Mutating a nanobody against ribosomal RNA large subunit methyltransferase H

The target is ribosomal RNA large subunit methyltransferase H from Granulosicoccus sp.

Target sequence: MQVGIYAIGRKMPGWVNHACDDYTRRLPRRWQTTVREFTQARGDNSQTILSREADALLAAIPEKAHVVMLDSSGSQWSTEELASQLNRWQQLGRNLIFLVGGAEGLHVRCGEQANEIWSLSRLTFPHPLARVILLEQLYRAQSLNDNHPYHRG

Starting nanobody, numbered sequentially along the chain: QVQLVESGGGVVQTGDSLMLSCTVSGHTEGPRFLGWFRQTPRKQREFVAAIMGMIGIEIYGNSVKGRFTVSRDNAKNMVYLRMNSLKPEDTAVYFCAVLIPLSNRKKVGPIEFYWGQGTQVTVSS

A model of the two together, with the target as the first chain:
Amino acid sequence: MQVGIYAIGRKMPGWVNHACDDYTRRLPRRWQTTVREFTQARGDNSQTILSREADALLAAIPEKAHVVMLDSSGSQWSTEELASQLNRWQQLGRNLIFLVGGAEGLHVRCGEQANEIWSLSRLTFPHPLARVILLEQLYRAQSLNDNHPYHRG
Amino acid sequence: QVQLVESGGGVVQTGDSLMLSCTVSGHTEGPRFLGWFRQTPRKQREFVAAIMGMIGIEIYGNSVKGRFTVSRDNAKNMVYLRMNSLKPEDTAVYFCAVLIPLSNRKKVGPIEFYWGQGTQVTVSS
């Protein structure tokens, strides 16, 4: 299983890149986890912006990938539930792609293509944190599956 | 309920130091993110510094790297921001922020992100 994080927003602050790099190095090497950045689209209104972003994201998804959309409307998972999902996803033998929107979220077409919709938090937080939190949560969940002390706490 | 209480704000001079603190209560497991943001009236909330996960990865915004230090005391459920070499552009409302599991009476739930109410820091010329 190879893991891709497709995130709207380029030229992130150095602290975002540092944190993402740190957690990526801690994930299983066989995942070859990458963060792929997509340009925030411009447009006259939110729907035009989101639709253009969806075009770029969906065109980049590998054939037969397993797609997880990050959205506040999605299911909330505990660490144990996420660890169970990770085990199931690894058994599928497909590329695992996470879609991470910008400040305005993701177009409904992204949800239509997604196999799961996951909410990191019901509460609003700064959107640059989404990719960092995603990577930390993946590391914590995988640590639970490996019975590593990190998952404690 | 998770509650965040900031303290330590005030008025200081350029070049001074100040320490902010934040107490985090109402949880049963440690925070996944423990950090500081700041906001001026005309700008979006800017990331300042944070500690990520139990490993304690320290993360700093470019504008404060080398001048500010984030730290925590897990026994007291506190996070600190030591601010050195303060400049007028550091004037802002500083917010504590945490990403922490939502607890209930029977089990630990999914994570949630919480903000404090903020504390004012004013740096005079």
């Amino acid at each position: 299983m190879q893991v891709g994080i497709y995130a709207i927003g380029r030229k992130m602050p150095g602290w975002v890149n540092h944190a993402c790099d740190d957690y990526t190095r801690r994930l299983p090497r066989r995942w070859q986890t990458t963060v792929r950045e997509f340009t925030q689209a411009r447009g006259d209104n939110s729907q035009t912006i989101l639709s253009r972003e969806a075009d770029a994201l969906l065109a980049a998804i590998p054939e037969k990938a397993h797609v997880v959309m990050l959205d506040s409307s999605g299911s909330q998972w505990s660490t144990e539930e996420l660890a169970s999902q990770l085990n199931r996803w690894q058994q599928l033998g497909r590329n695992l792609i996470f879609l991470v929107g910008g400040a305005e979220g993701l177009h409904v077409r992204c949800g239509e293509q997604a196999n799961e919709i996951w909410s990191l938090s019901r509460l609003t937080f700064p959107h640059p944190l989404a990719r960092v939190i995603l990577l930390e949560q993946l590391y914590r969940a995988q640590s639970l599956n490996d019975n590593h002390p990190y998952h404690r706490g | 309920q998770v509650q965040l209480v900031e303290s330590g704000g005030g008025v200081v001079q350029t070049g001074d130091s100040l320490m902010l603190s934040c107490t985090v209560s109402g949880h049963t497991e440690g925070p996944r993110f423990l950090g500081w943001f700041r906001q001026t009236p005309r700008k979006q909330r800017e990331f300042v510094a944070a500690i990520m996960g139990m490993i304690g990865i320290e993360i700093y915004g470019n504008s404060v790297k080398g001048r500010f230090t984030v730290s925590r005391d897990n026994a007291k459920n506190m996070v600190y921001l030591r601010m050195n070499s303060l400049k007028p552009e550091d004037t802002a409302v500083y917010f504590c922020a945490v990403l922490i599991p939502l607890s209930n009476r029977k089990k630990v739930g999914p994570i949630e992100f919480y903000w404090g109410q903020g504390t004012q820091v004013t740096v005079s010329s």

Every structure and outcome here is a computed prediction, unconfirmed by experiment.

What does Phe113→Tyr do in the binder's CDR3 loop, where the phenylalanine rests against target Phe125, Pro126 and Leu129 and its backbone hydrogen-bonds to Ser121? The mutant underperforms in silico, so the starting design remains the reference. No reliable bound arrangement emerges, but the added hydroxyl may suit this nonpolar patch poorly.

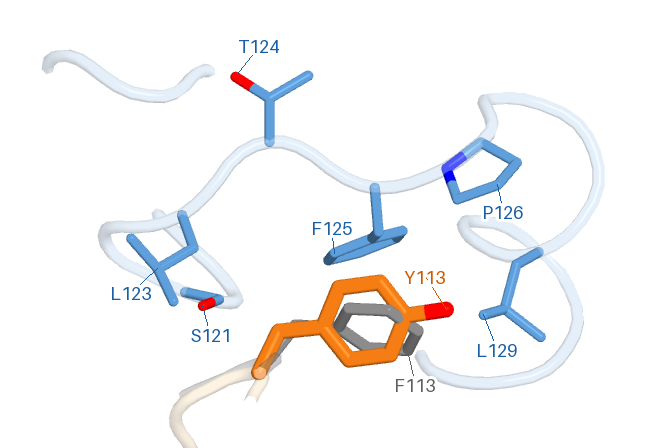
Binder Phe113→Tyr, with the old side chain gray, the new one orange, and target residues including Phe125, Pro126 and Leu129 blue. These views use one predicted model apiece and draw its polar contacts as dashes; the text follows the consensus of the predictions, so the two can differ.

What about Gly53→Val in CDR2, where the glycine only grazes target Tyr23, Arg140 and Tyr150? Predicted binding is stronger, and this mutant becomes the reference. Valine makes no lasting target contact, so its effect may be indirect, perhaps through stiffening the loop. Among several nearby changes, binder Arg32 gains a salt bridge to target Glu136.

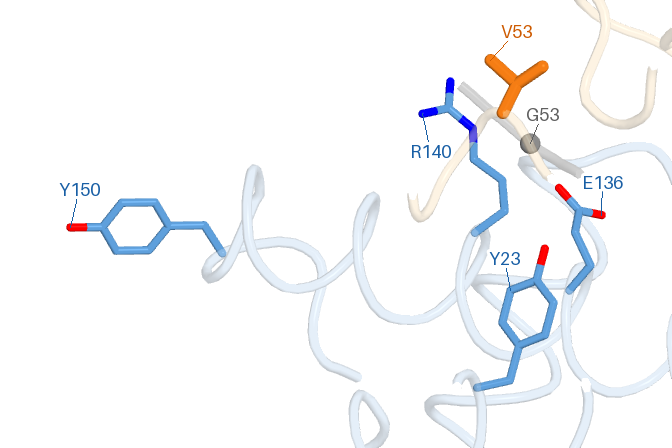
Gly53→Val with target Tyr23, Glu136, Arg140 and Tyr150.

How do Ile57→Lys in CDR2 and Phe113→Gly fare together, given that the isoleucine touches target Asp22 and the phenylalanine covers Phe125 and Leu129? The pair is disfavored by the calculation and dropped. Lysine forms a salt bridge with target Asp22 but sits near the like-charged Arg25, while glycine offers only a backbone hydrogen bond to target Ser121. Repulsion, lost packing or both could be responsible.

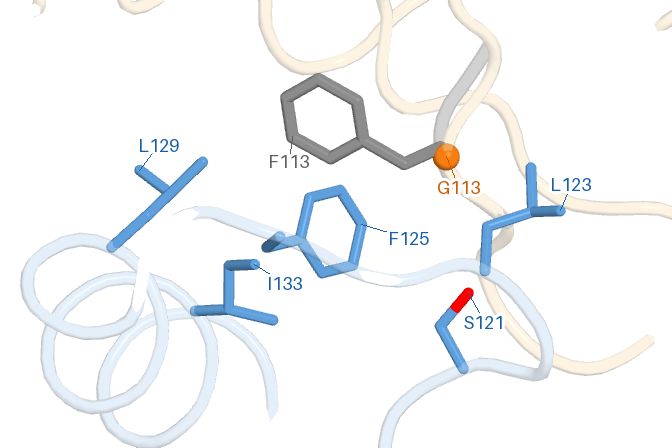
Phe113→Gly with target Ser121, Phe125 and Leu129.

What follows from Met54→Ser in CDR2, where the methionine lies against target Glu136, Tyr139 and Arg140? The predicted effect is positive, and the mutation is kept. Serine still touches target Tyr139 and adds a hydrogen bond to Tyr23, suggesting that a small hydroxyl-bearing side chain suits this partly polar spot.

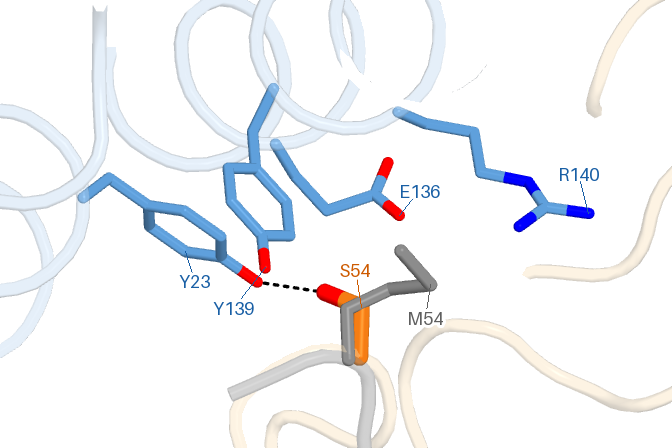
Met54→Ser among target Tyr23, Glu136, Tyr139 and Arg140.

What happens with Phe113→Met, which replaces the ring lying on target Phe125 and Leu129 with a flexible chain? It is predicted to boost binding and joins the reference. Methionine retains only the Phe125 contact, while target Glu136 gains packing from binder Met52 and Ser54 and loses its salt bridge to Arg32. A pliable nonpolar side chain may let the rest of the interface settle more comfortably.

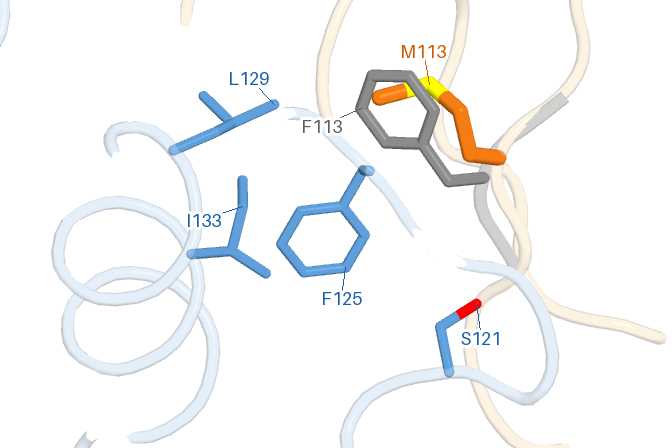
Phe113→Met beside target Phe125, Leu129 and Ile133.

What comes of Ile57→Leu and Ile111→Leu together? The first isoleucine touches target Asp22, and the second, in CDR3, meets target Gln137 and hydrogen-bonds through its backbone to Ser121. The mutant outperforms the reference in silico, and both mutations are carried forward. Those contacts persist, binder Leu57 also reaches target Ala19, and binder Leu111 adds a backbone-to-backbone hydrogen bond with target Leu120. Moving the side-chain branch may improve the fit, though neither mutation can be credited alone.

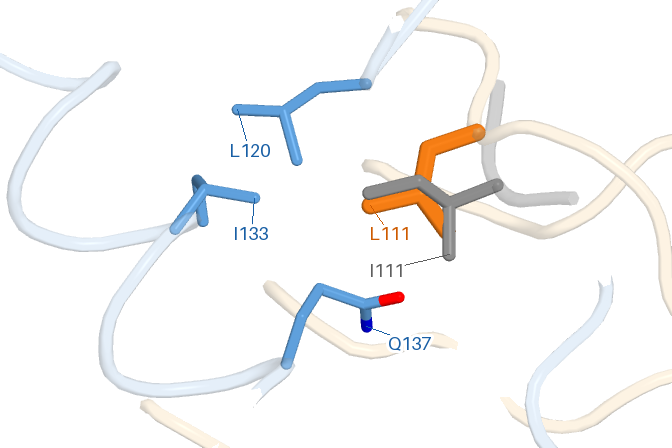
Ile111→Leu with target Leu120, Ile133 and Gln137.

How does the design respond to Pro110→Ser in CDR3, where the proline leans on target Gln76? Predicted binding is essentially unchanged, and the reference keeps proline. Serine holds the contact and adds a hydrogen bond to the same glutamine, a gain perhaps offset by a looser backbone.

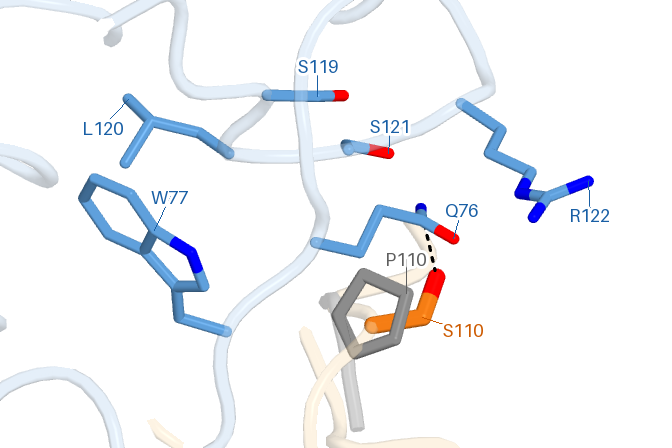
Pro110→Ser near target Gln76, Trp77 and Ser119.

What if Ser54→Phe is combined with Ile59→Gln, also in CDR2? The serine hydrogen-bonds to target Tyr23 and Glu136 and touches Tyr139, and the isoleucine sits against target Trp15 and Ala19. Predicted binding is far weaker, and neither mutation is kept. Phenylalanine meets target Tyr139, Arg140 and Ser143 but gives up both hydrogen bonds, while glutamine brings a polar amide to the isoleucine's nonpolar partners. Either could be costly.

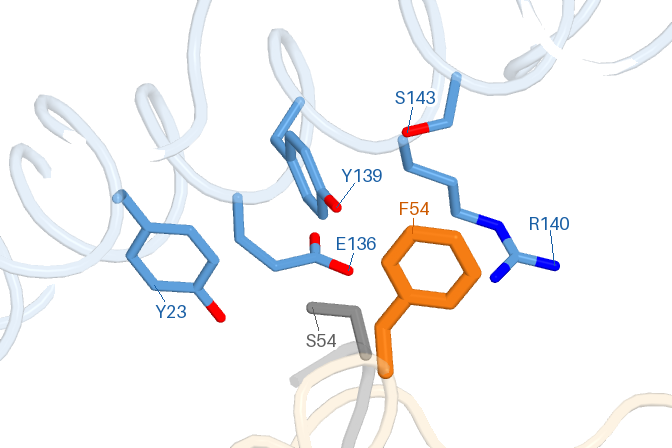
Ser54→Phe with target Tyr23, Glu136, Tyr139, Arg140 and Ser143.

And Pro110→Thr, at the proline that touches target Gln76? The predicted effect is about neutral, so the reference stands. Threonine touches the same glutamine, although binder Lys107 loses a salt bridge to target Glu81. Several compact side chains apparently serve equally well here.

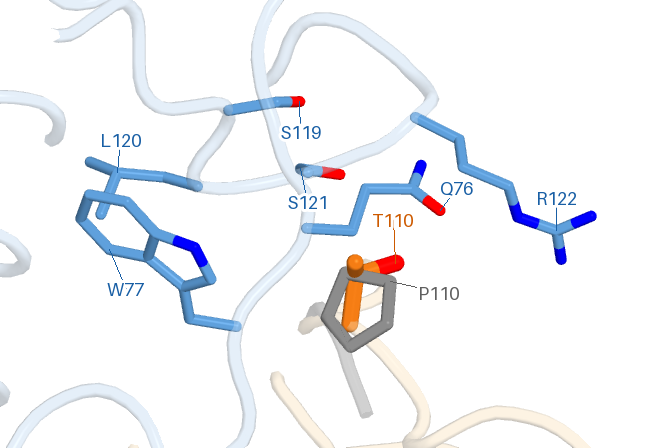
Pro110→Thr near target Gln76, Trp77 and Ser119.

What is the effect of Arg32→Ser in CDR1, where the arginine lies against both target Glu136 and the like-charged Arg140? It is predicted to diminish binding, so arginine stays. Serine hydrogen-bonds to target Glu136, Gln137 and Arg140, yet the bonds from binder Ser54 to target Glu136 and from binder Leu111 to target Leu120 disappear. New local bonds seem not to repay the losses elsewhere.

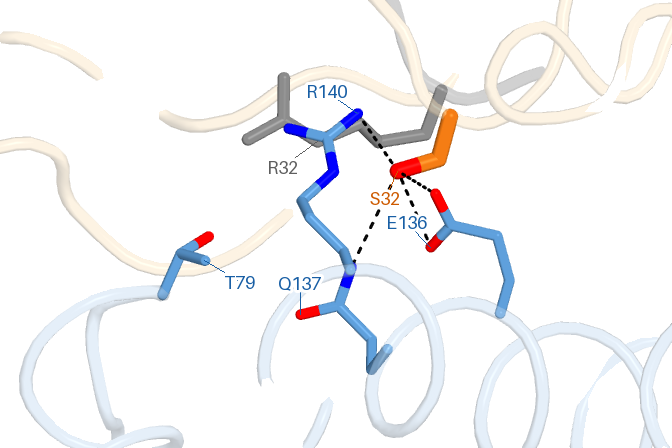
Arg32→Ser with target Thr79, Glu136, Gln137 and Arg140.

Where does Met52→Tyr lead, given that this CDR2 methionine nestles among target Tyr23, Val132 and Glu136? The mutant is strongly disfavored by the calculation and set aside. It cannot be placed on the target with confidence, so there are no new contacts to interpret. A rigid ring may be too bulky for the space methionine fills.

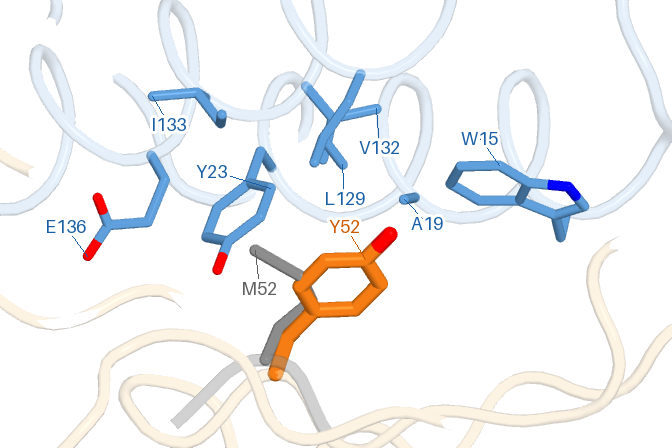
Met52→Tyr with target residues including Tyr23, Val132 and Glu136.

How does Phe33→Ser play out in CDR1, where the ring contacts target Leu129? The predicted effect is strongly negative, and phenylalanine is retained. Serine finds no stable partner, and binder Arg32 and Ser54 lose their contacts with target Glu136. The ring probably both covers the leucine and helps position neighboring binder residues.

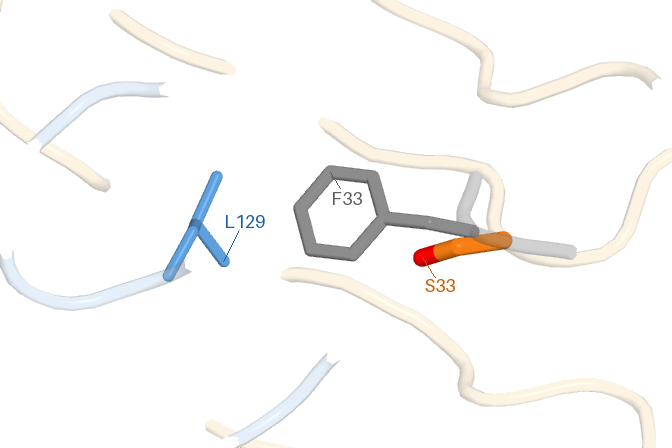
Phe33→Ser beside target Leu129.

What about Phe33→Asn together with Ile55→Phe in CDR2? The original phenylalanine touches target Leu129, and the isoleucine spans target Asp22, Tyr23, Arg26 and Tyr139. The mutant underperforms by a wide margin in silico and is discarded. Asparagine only brushes target Ile133 and Glu136, the new ring keeps the isoleucine's partners except Asp22, and the binder shifts on the target. A need for nonpolar bulk at binder position 33 would fit, but the other mutation may contribute.

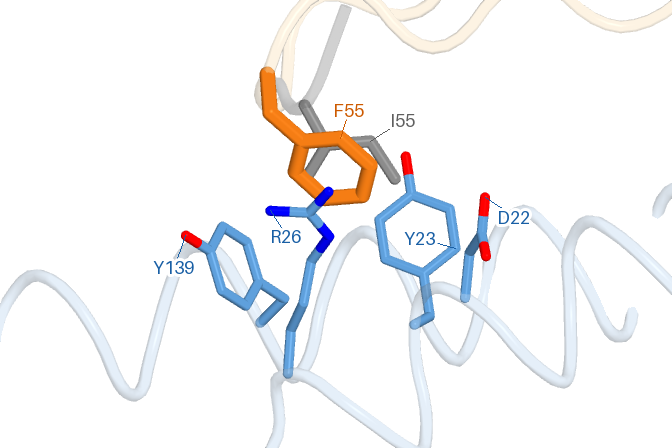
Ile55→Phe with target Asp22, Tyr23, Arg26 and Tyr139.

What does Glu112→Trp do in CDR3, where the glutamate forms a salt bridge with target Arg122 and touches Leu123? Predicted binding is much weaker, and the reference is unchanged. No dependable complex is obtained, but tryptophan cannot supply the charge pairing, and its bulk may be hard to accommodate.

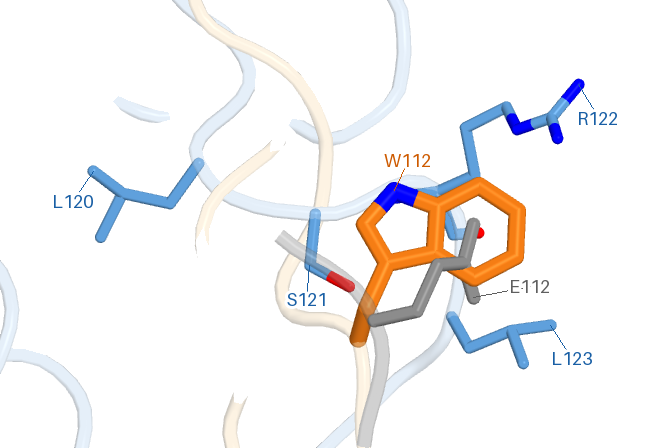
Glu112→Trp overlaid on the reference's pose, with target Leu120, Ser121, Arg122 and Leu123.

How do Met52→Ile and Ser54→Met fare as a pair? The original methionine contacts target Tyr23, Val132 and Glu136, and the serine hydrogen-bonds to target Tyr23 and Glu136. The pair is heavily disfavored by the calculation and is not adopted. Isoleucine merely skims target Ala19, Tyr23 and Val132, while the new methionine meets target Tyr23 and Tyr139 without serine's hydrogen bonds. Shorter reach and lost polar bonding are both plausible causes, and this mutant cannot separate them.

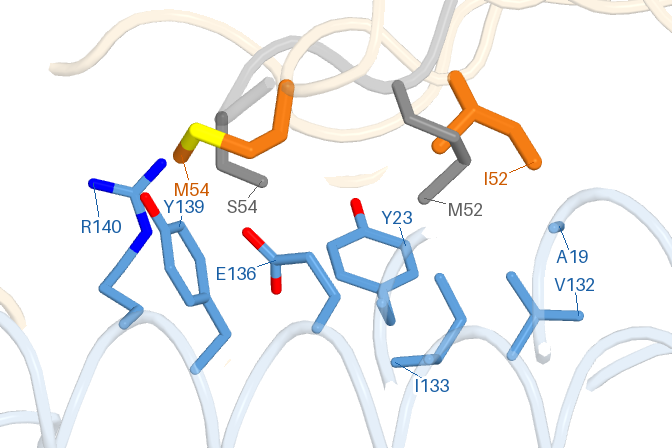
Met52→Ile and Ser54→Met with target Tyr23, Val132, Glu136 and Tyr139.

The best design carries Gly53→Val, Met54→Ser, Ile57→Leu, Ile111→Leu and Phe113→Met. Its interface is modelled with confidence, and its predicted binding is far stronger than that of the starting nanobody.

Final sequence: QVQLVESGGGVVQTGDSLMLSCTVSGHTEGPRFLGWFRQTPRKQREFVAAIMVSIGLEIYGNSVKGRFTVSRDNAKNMVYLRMNSLKPEDTAVYFCAVLIPLSNRKKVGPLEMYWGQGTQVTVSS

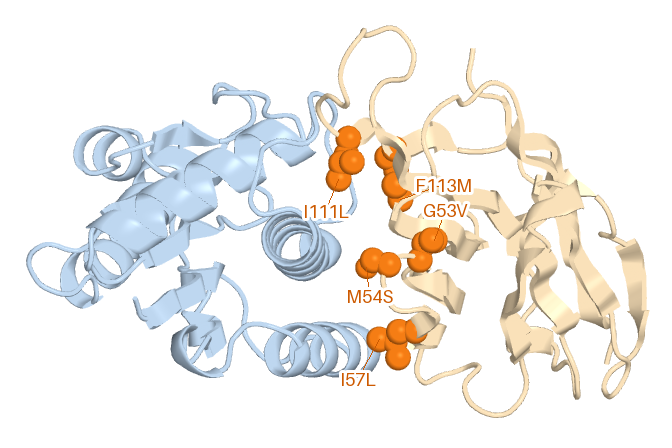
The whole final complex, with the target pale blue, the binder pale orange and side chains that differ from the start as orange spheres.

Against this target, the predictions favor well-fitted nonpolar side chains supported by a few polar links. In CDR1 and CDR2, that means Phe33 over target Leu129, a long, flexible Met52 against target Tyr23 and Val132, and a small Ser54 that hydrogen-bonds to target Tyr23 and Glu136. Valine is preferred to glycine at binder position 53, and arginine to serine at 32. Aliphatic residues at binder positions 55, 57 and 59 line the target helix from Trp15 to Arg26.

In CDR3, the predictions favor a flexible, nonpolar Met113 on target Phe125, an acidic Glu112 facing target Arg122, and Leu111, tested only alongside Leu57, with its backbone bonded to target Leu120 and Ser121. Binder position 110 accepts proline, serine or threonine. The changes to avoid in the binder are tyrosine at 52 or 113, tryptophan at 112 and small polar residues at 33, and probably bulky side chains at 54.